The starting design is a 119-residue nanobody that sits against the strands of a small heat shock protein (SHSP) domain from Pentapetalae.

Starting binder: QVQLQESGGGLVQAGGSLRLSCAASGSTSGIIRTGWYRQAPGKLRELVAAIDSDGTTKYADSVKGRFTISRDNAKNTVYLQMNSLKAEDTAVYYCNAATRERGILEFYWGQGTQVTVSS

Target: MDVVESERNYVLTVEVPGVSSKDIRVEVSDQKLTVMGMRRAWKVSAFSNESIMSYHKREITQGPYQITWPLPTNVNKDRVSAEFVEGFLQIIVPKL

Co-folded model of the target and the binder:
Amino acid sequence: MDVVESERNYVLTVEVPGVSSKDIRVEVSDQKLTVMGMRRAWKVSAFSNESIMSYHKREITQGPYQITWPLPTNVNKDRVSAEFVEGFLQIIVPKL
Amino acid sequence: QVQLQESGGGLVQAGGSLRLSCAASGSTSGIIRTGWYRQAPGKLRELVAAIDSDGTTKYADSVKGRFTISRDNAKNTVYLQMNSLKAEDTAVYYCNAATRERGILEFYWGQGTQVTVSS
């Protein structure tokens, strides 16, 4: 997760590969912003009547994830919004 | 929960126009942003246009000046007016809504509507 600051906003950019947008929530509390989601298991779409015999490498993380960012005191928590951009979730946190 | 239903897709000749509709039902009072995304075969789903609850709009550079997003709050419906259509606009168009309730943002998608632009 990257966090940038501009004159009027903080913008959080979160990679969401293998995560369905239906599995994502953003929780905004008094003290923190939390992104929660579920990384889905991949499947081999090329298989027809085949199964996996063995893994030669298995490095992709699957399952639930949670990313937290401590909120600055000068933010408008009631105006937080988010959108999906090219495999990322971008969260816009306006300043007061 | 929010349910989104897209309509208005179809086949149109290049240079033509279509108007897409996204009707929202269910717990719609929490919607803070509604947008249109599109996905061509083998490509990632990309943002086309969005409208916030305060009426602020955003457009992808590839559609600026040709597409217009608008909202009818009485009908809980967001429209995408697509003019001067090009073959490159051929895709499945998805409506997306972001909701905020009790400090939680959630996201909902429609099932999509096909837009095909013939040359």

All structures and binding effects here are computed, not measured. Numbering runs sequentially along each chain, without an antibody scheme.

The binder's CDR3 runs beside a target strand, with G103 and L105 making backbone hydrogen bonds to target V28 and V26. Binder F107, Y37 and W109 gather around target F84. From CDR1 and CDR2, R33 and K58 form salt bridges with target E83, and D54 forms one with target R79. Each step starts from the working design, the best so far.

Binder D54 pairs with target R79, while A98 in CDR3 grazes target A82. True or false: D54W+A98N makes a weaker binder? True, predicted binding weakens, and the swaps are dropped. W54 rests on target R79 and N98 bonds to the target A82 backbone, while I32 leaves target S81 and R100 loses its bond to target V80. These mixed changes offer no clear cause.

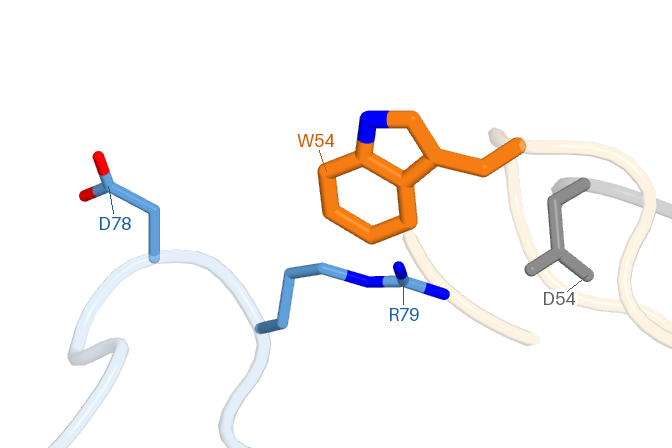
D54W near target D78 and R79, with the old side chain gray, the new one orange and target residues blue. Each close-up shows one of several predicted models, with close polar atoms joined by dashes; a bond that most other predictions lack is treated as absent in the text.

In CDR2, D52 has no steady contact and D54 bridges to target R79. Does D52H+D54W leave affinity intact? Predicted affinity actually increases, and this becomes the working design. H52 hydrogen-bonds to target S81, W54 lies against target R79, and R33 gains a bond to the target A82 backbone. A polar contact alongside an aromatic face on arginine may outweigh the lost salt bridge.

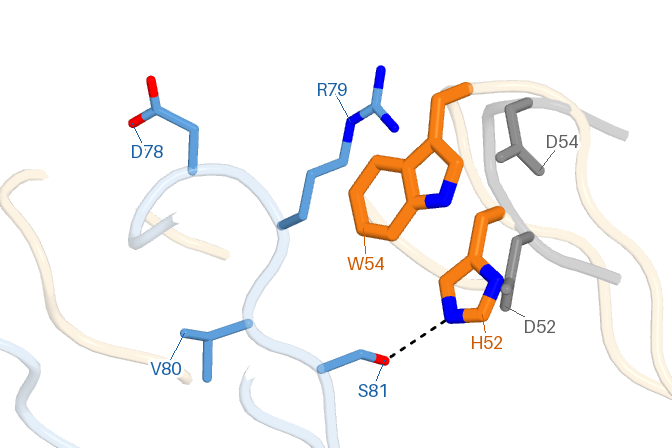
D52H+D54W beside target R79 and S81.

Binder L105 presses against target V26 and S81, and E106 pairs with target R25. What does L105T+E106D do to the interaction? It loosens it greatly in the model. The backbone bond and salt bridge survive, but T105 and H52 both lose touch with target S81. The shorter side chains probably cover this strand less well.

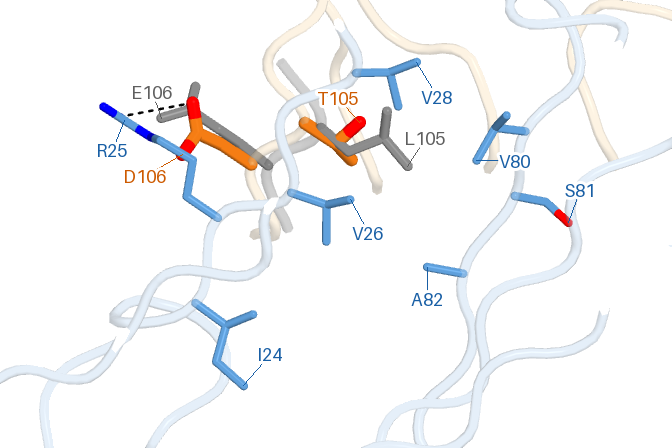
L105T+E106D beside target R25, V26 and S81.

Near binder L105 on target V26, F107 nestles among target I24, V26, A82 and F84. Does L105W+F107L disrupt association? Yes, predicted association suffers badly, and no reliable pose emerges. Both positions remain hydrophobic, which suggests that size and shape matter too.

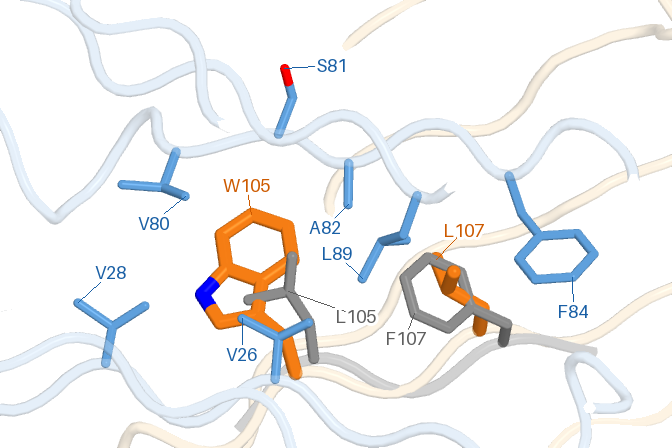
L105W+F107L with target V26, A82 and F84.

Binder R33 engages target E83 and the A82 backbone, A98 has no steady partner, and G103 bonds to target V28. How does predicted affinity change with R33L+A98N+G103S? It rises, and all three swaps are kept. L33 leans on target S81, N98 bonds to the target A82 backbone, S103 preserves the backbone pairing, and framework L47 meets target E83. Asparagine may take over arginine's hydrogen bond while leucine adds packing, though no swap can be credited alone.

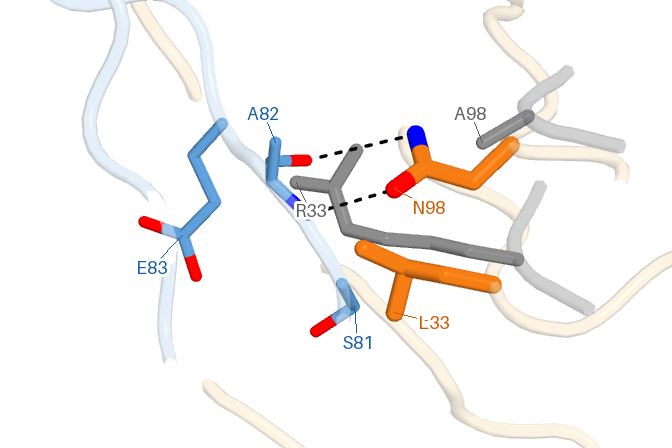
R33L+A98N beside target S81, A82 and E83.

Binder W54 covers target R79, and S103 pairs its backbone with target V28. True or false: W54D+S103G weakens binding? True, predicted binding becomes far weaker. D54 regains its salt bridge and G103 keeps the backbone bond, but H52 loses target S81. Charge pairing may be a poor substitute for the broad ring, and glycine may slacken the loop.

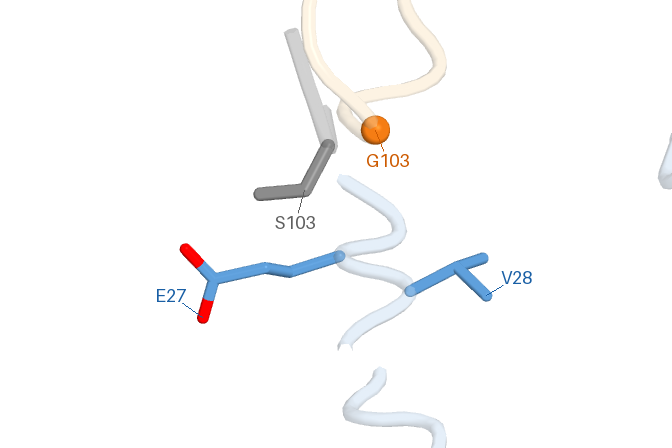
S103G beside target E27 and V28.

Binder I32 skims target D78, V80 and S81, L33 touches target S81, and R100 bonds to target D78. Does I32T+L33E+R100Y leave affinity intact? Yes, predicted affinity is about the same, and the working design stays. Y100 touches target V28 and D78 and bonds to the target K77 backbone, while T32 has no steady contact. E33 bonds to the target A82 backbone but brings a like charge near target E83. Gains and costs plausibly cancel.

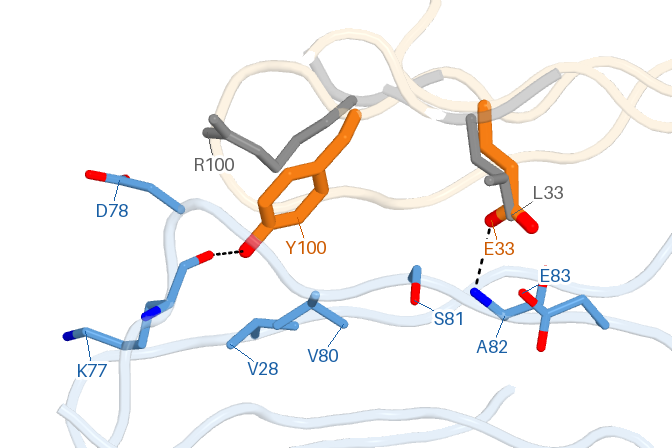
L33E+R100Y with target V28, K77, D78 and E83.

Binder H52 bonds to target S81, beside W54 on target R79. What does H52K+W54D do to the interaction? It is predicted to loosen it. D54 forms the salt bridge, but K52 finds no steady partner. Losing both ring contacts may cost more than the charge pair returns.

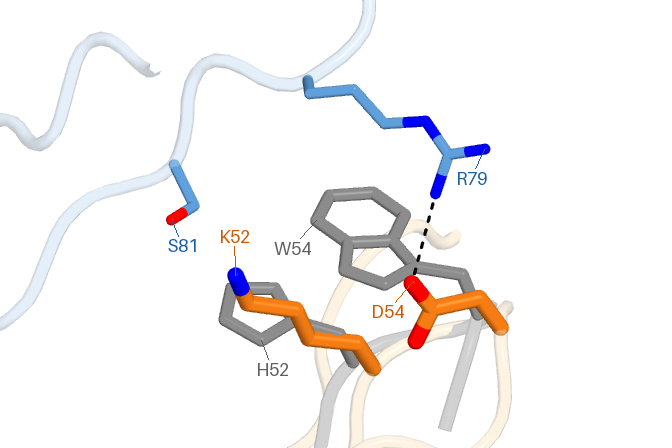
H52K+W54D beside target R79 and S81.

Binder L33, W54 and N98 meet target S81, R79 and A82, respectively. Does L33N+W54Q+N98H disrupt association? Yes, severely, according to the prediction. The pose is too uncertain to read contacts from, so the loss cannot be traced to any one swap.

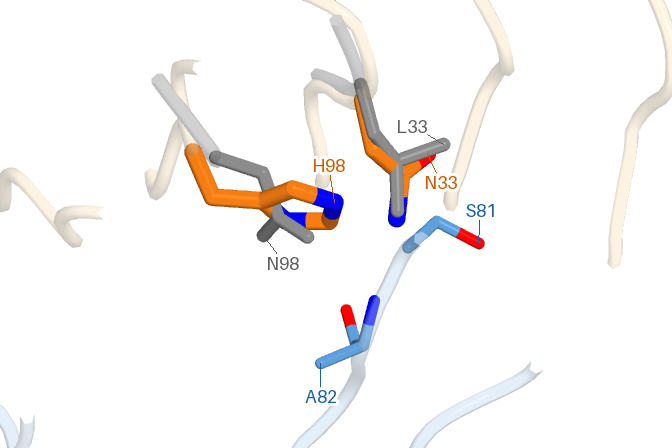
L33N+N98H with target S81 and A82.

Binder I104 lies across target R25 and E27, and L105 touches target V26, V80 and S81. How does predicted affinity respond to I104L+L105F? It falls sharply. L104 loses target E27, while F105 keeps its backbone bond but trades target S81 for V28. Even modest changes of shape seem to upset the fit along this strand.

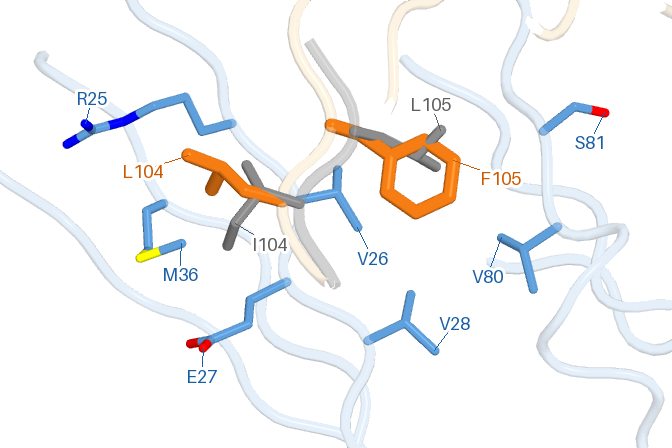
I104L+L105F beside target R25, V26, E27 and V28.

Binder R100 and E106 form salt bridges with target D78 and R25, and F107 occupies the hydrophobic patch around target F84. True or false: R100A+E106D+F107Y makes a weaker binder? True, it is predicted to be much weaker. A100 has no steady contact, D106 keeps its bridge, and Y107 loses target V26. The lost contacts, or a hydroxyl in nonpolar surroundings, could be responsible.

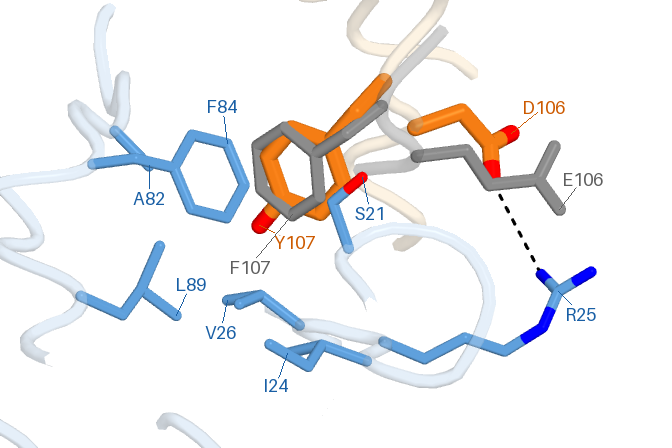
E106D+F107Y with target R25, V26 and F84.

Binder L105 sits against target V26, V80 and S81, with E106 paired to target R25. Does L105K+E106G leave affinity intact? No, computed affinity drops steeply, with no dependable pose. Lysine would bring charge to a largely nonpolar spot, and glycine cannot make the salt bridge, so either may contribute.

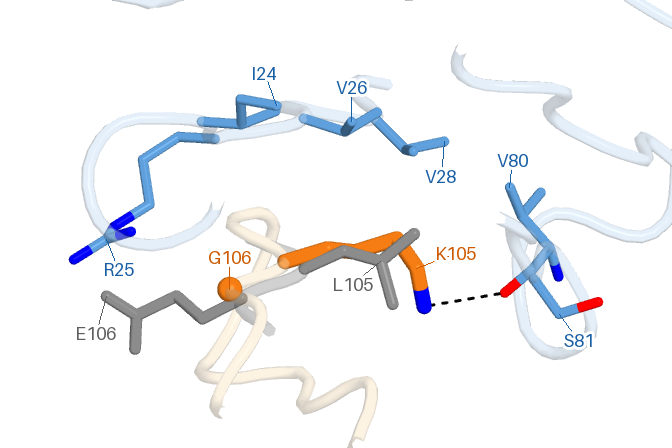
L105K+E106G with target R25, V26 and V80.

Binder W54 rests on target R79, and N98 bonds to the target A82 backbone. What does W54D+N98Q do to the interaction? The modelled interaction loosens greatly. D54 makes its salt bridge and Q98 keeps the hydrogen bond, but L33 and H52 lose target S81, and K58 no longer packs against target E83. Besides the loss of the ring, the longer glutamine may nudge its neighbours out of place.

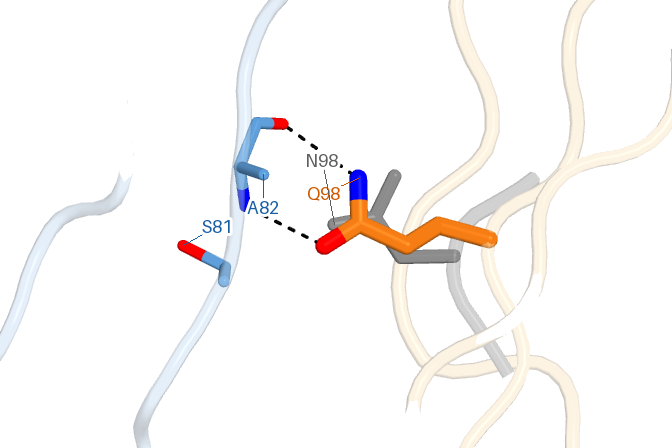
N98Q beside target S81 and A82.

In CDR3, neither T99 nor E101 steadily touches the target. Does T99V+E101S disrupt association? No, predicted association improves, and both swaps join the working design. The new residues make no steady contact either, so contacts do not explain the gain. An effect on loop shape or charge is possible.

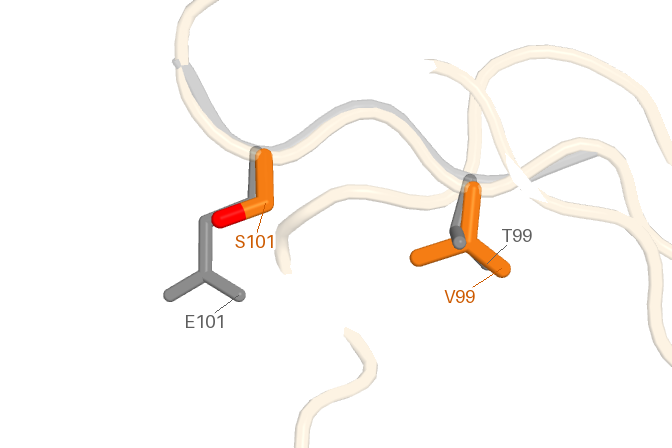
T99V+E101S, with no target residue close enough to be drawn.

Binder L33 touches target S81, and L105 touches target V26 and S81. What happens to predicted affinity with L33W+L105Y? It falls a long way, and the binder cannot be placed with confidence. Two large rings may crowd a surface that accommodates leucines.

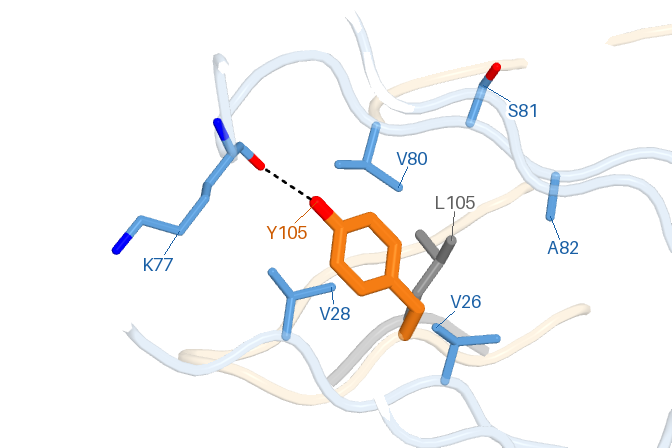
L105Y with target V26, V28, V80 and S81.

Binder H52 now only brushes target S81, W54 lies on target R79, and V99 has no steady contact. True or false: H52D+W54D+V99T weakens binding? True, predicted binding weakens, although both aspartates form salt bridges with target R79. Packing there may be worth more than charge pairing, but the loss of valine could also matter.

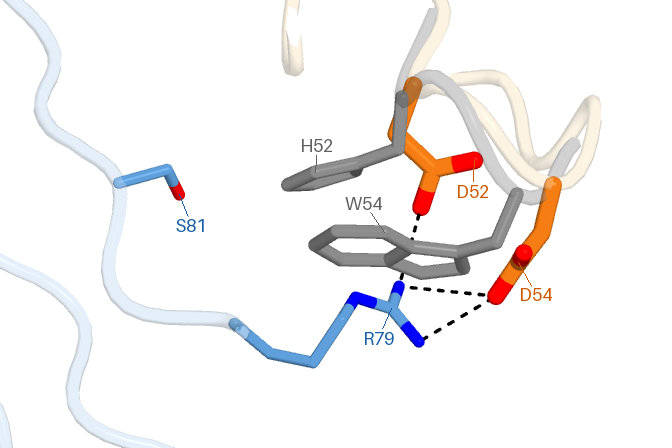
H52D+W54D beside target R79 and S81.

The best design overall carries R33L+D52H+D54W+A98N+T99V+E101S+G103S. It has a confidently modelled interface and is predicted to bind far better than the start.

Final binder: QVQLQESGGGLVQAGGSLRLSCAASGSTSGIILTGWYRQAPGKLRELVAAIHSWGTTKYADSVKGRFTISRDNAKNTVYLQMNSLKAEDTAVYYCNANVRSRSILEFYWGQGTQVTVSS

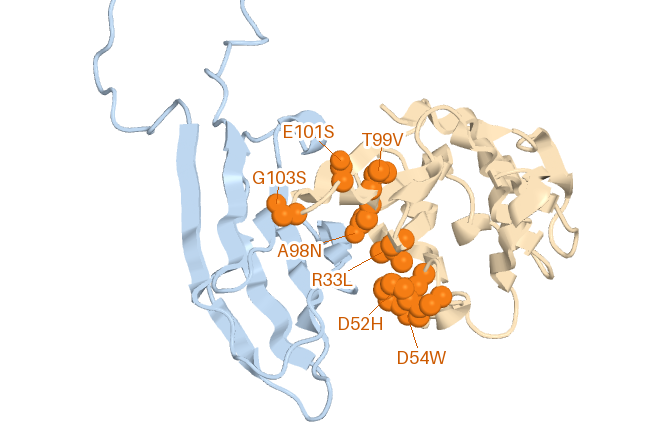
The final complex, with the target pale blue, the binder pale orange and side chains that differ from the start as orange spheres.

Against this target, the predictions favor a CDR3 that pairs its backbone with target V26 and V28. Along it they favor isoleucine at 104 over target R25 and E27, leucine at 105 against target V26, glutamate at 106 reaching target R25, and phenylalanine at 107 in the hydrophobic patch. Framework Y37 and W109, never varied, also contact target F84.

Along target residues 79 to 83, the favored combination is binder W54 on target R79, a compact nonpolar L33 on target S81, the short amide of N98 on the target A82 backbone, and a positive K58 by target E83. Binder H52, V99 and S101 accompany gains despite little final contact, and position 100 appears to tolerate tyrosine.

Since swaps always come in groups, these preferences are inferences. The predictions most consistently disfavor designs that replace binder L105, whether with something smaller, aromatic or charged, and designs that give up W54 to restore a salt bridge.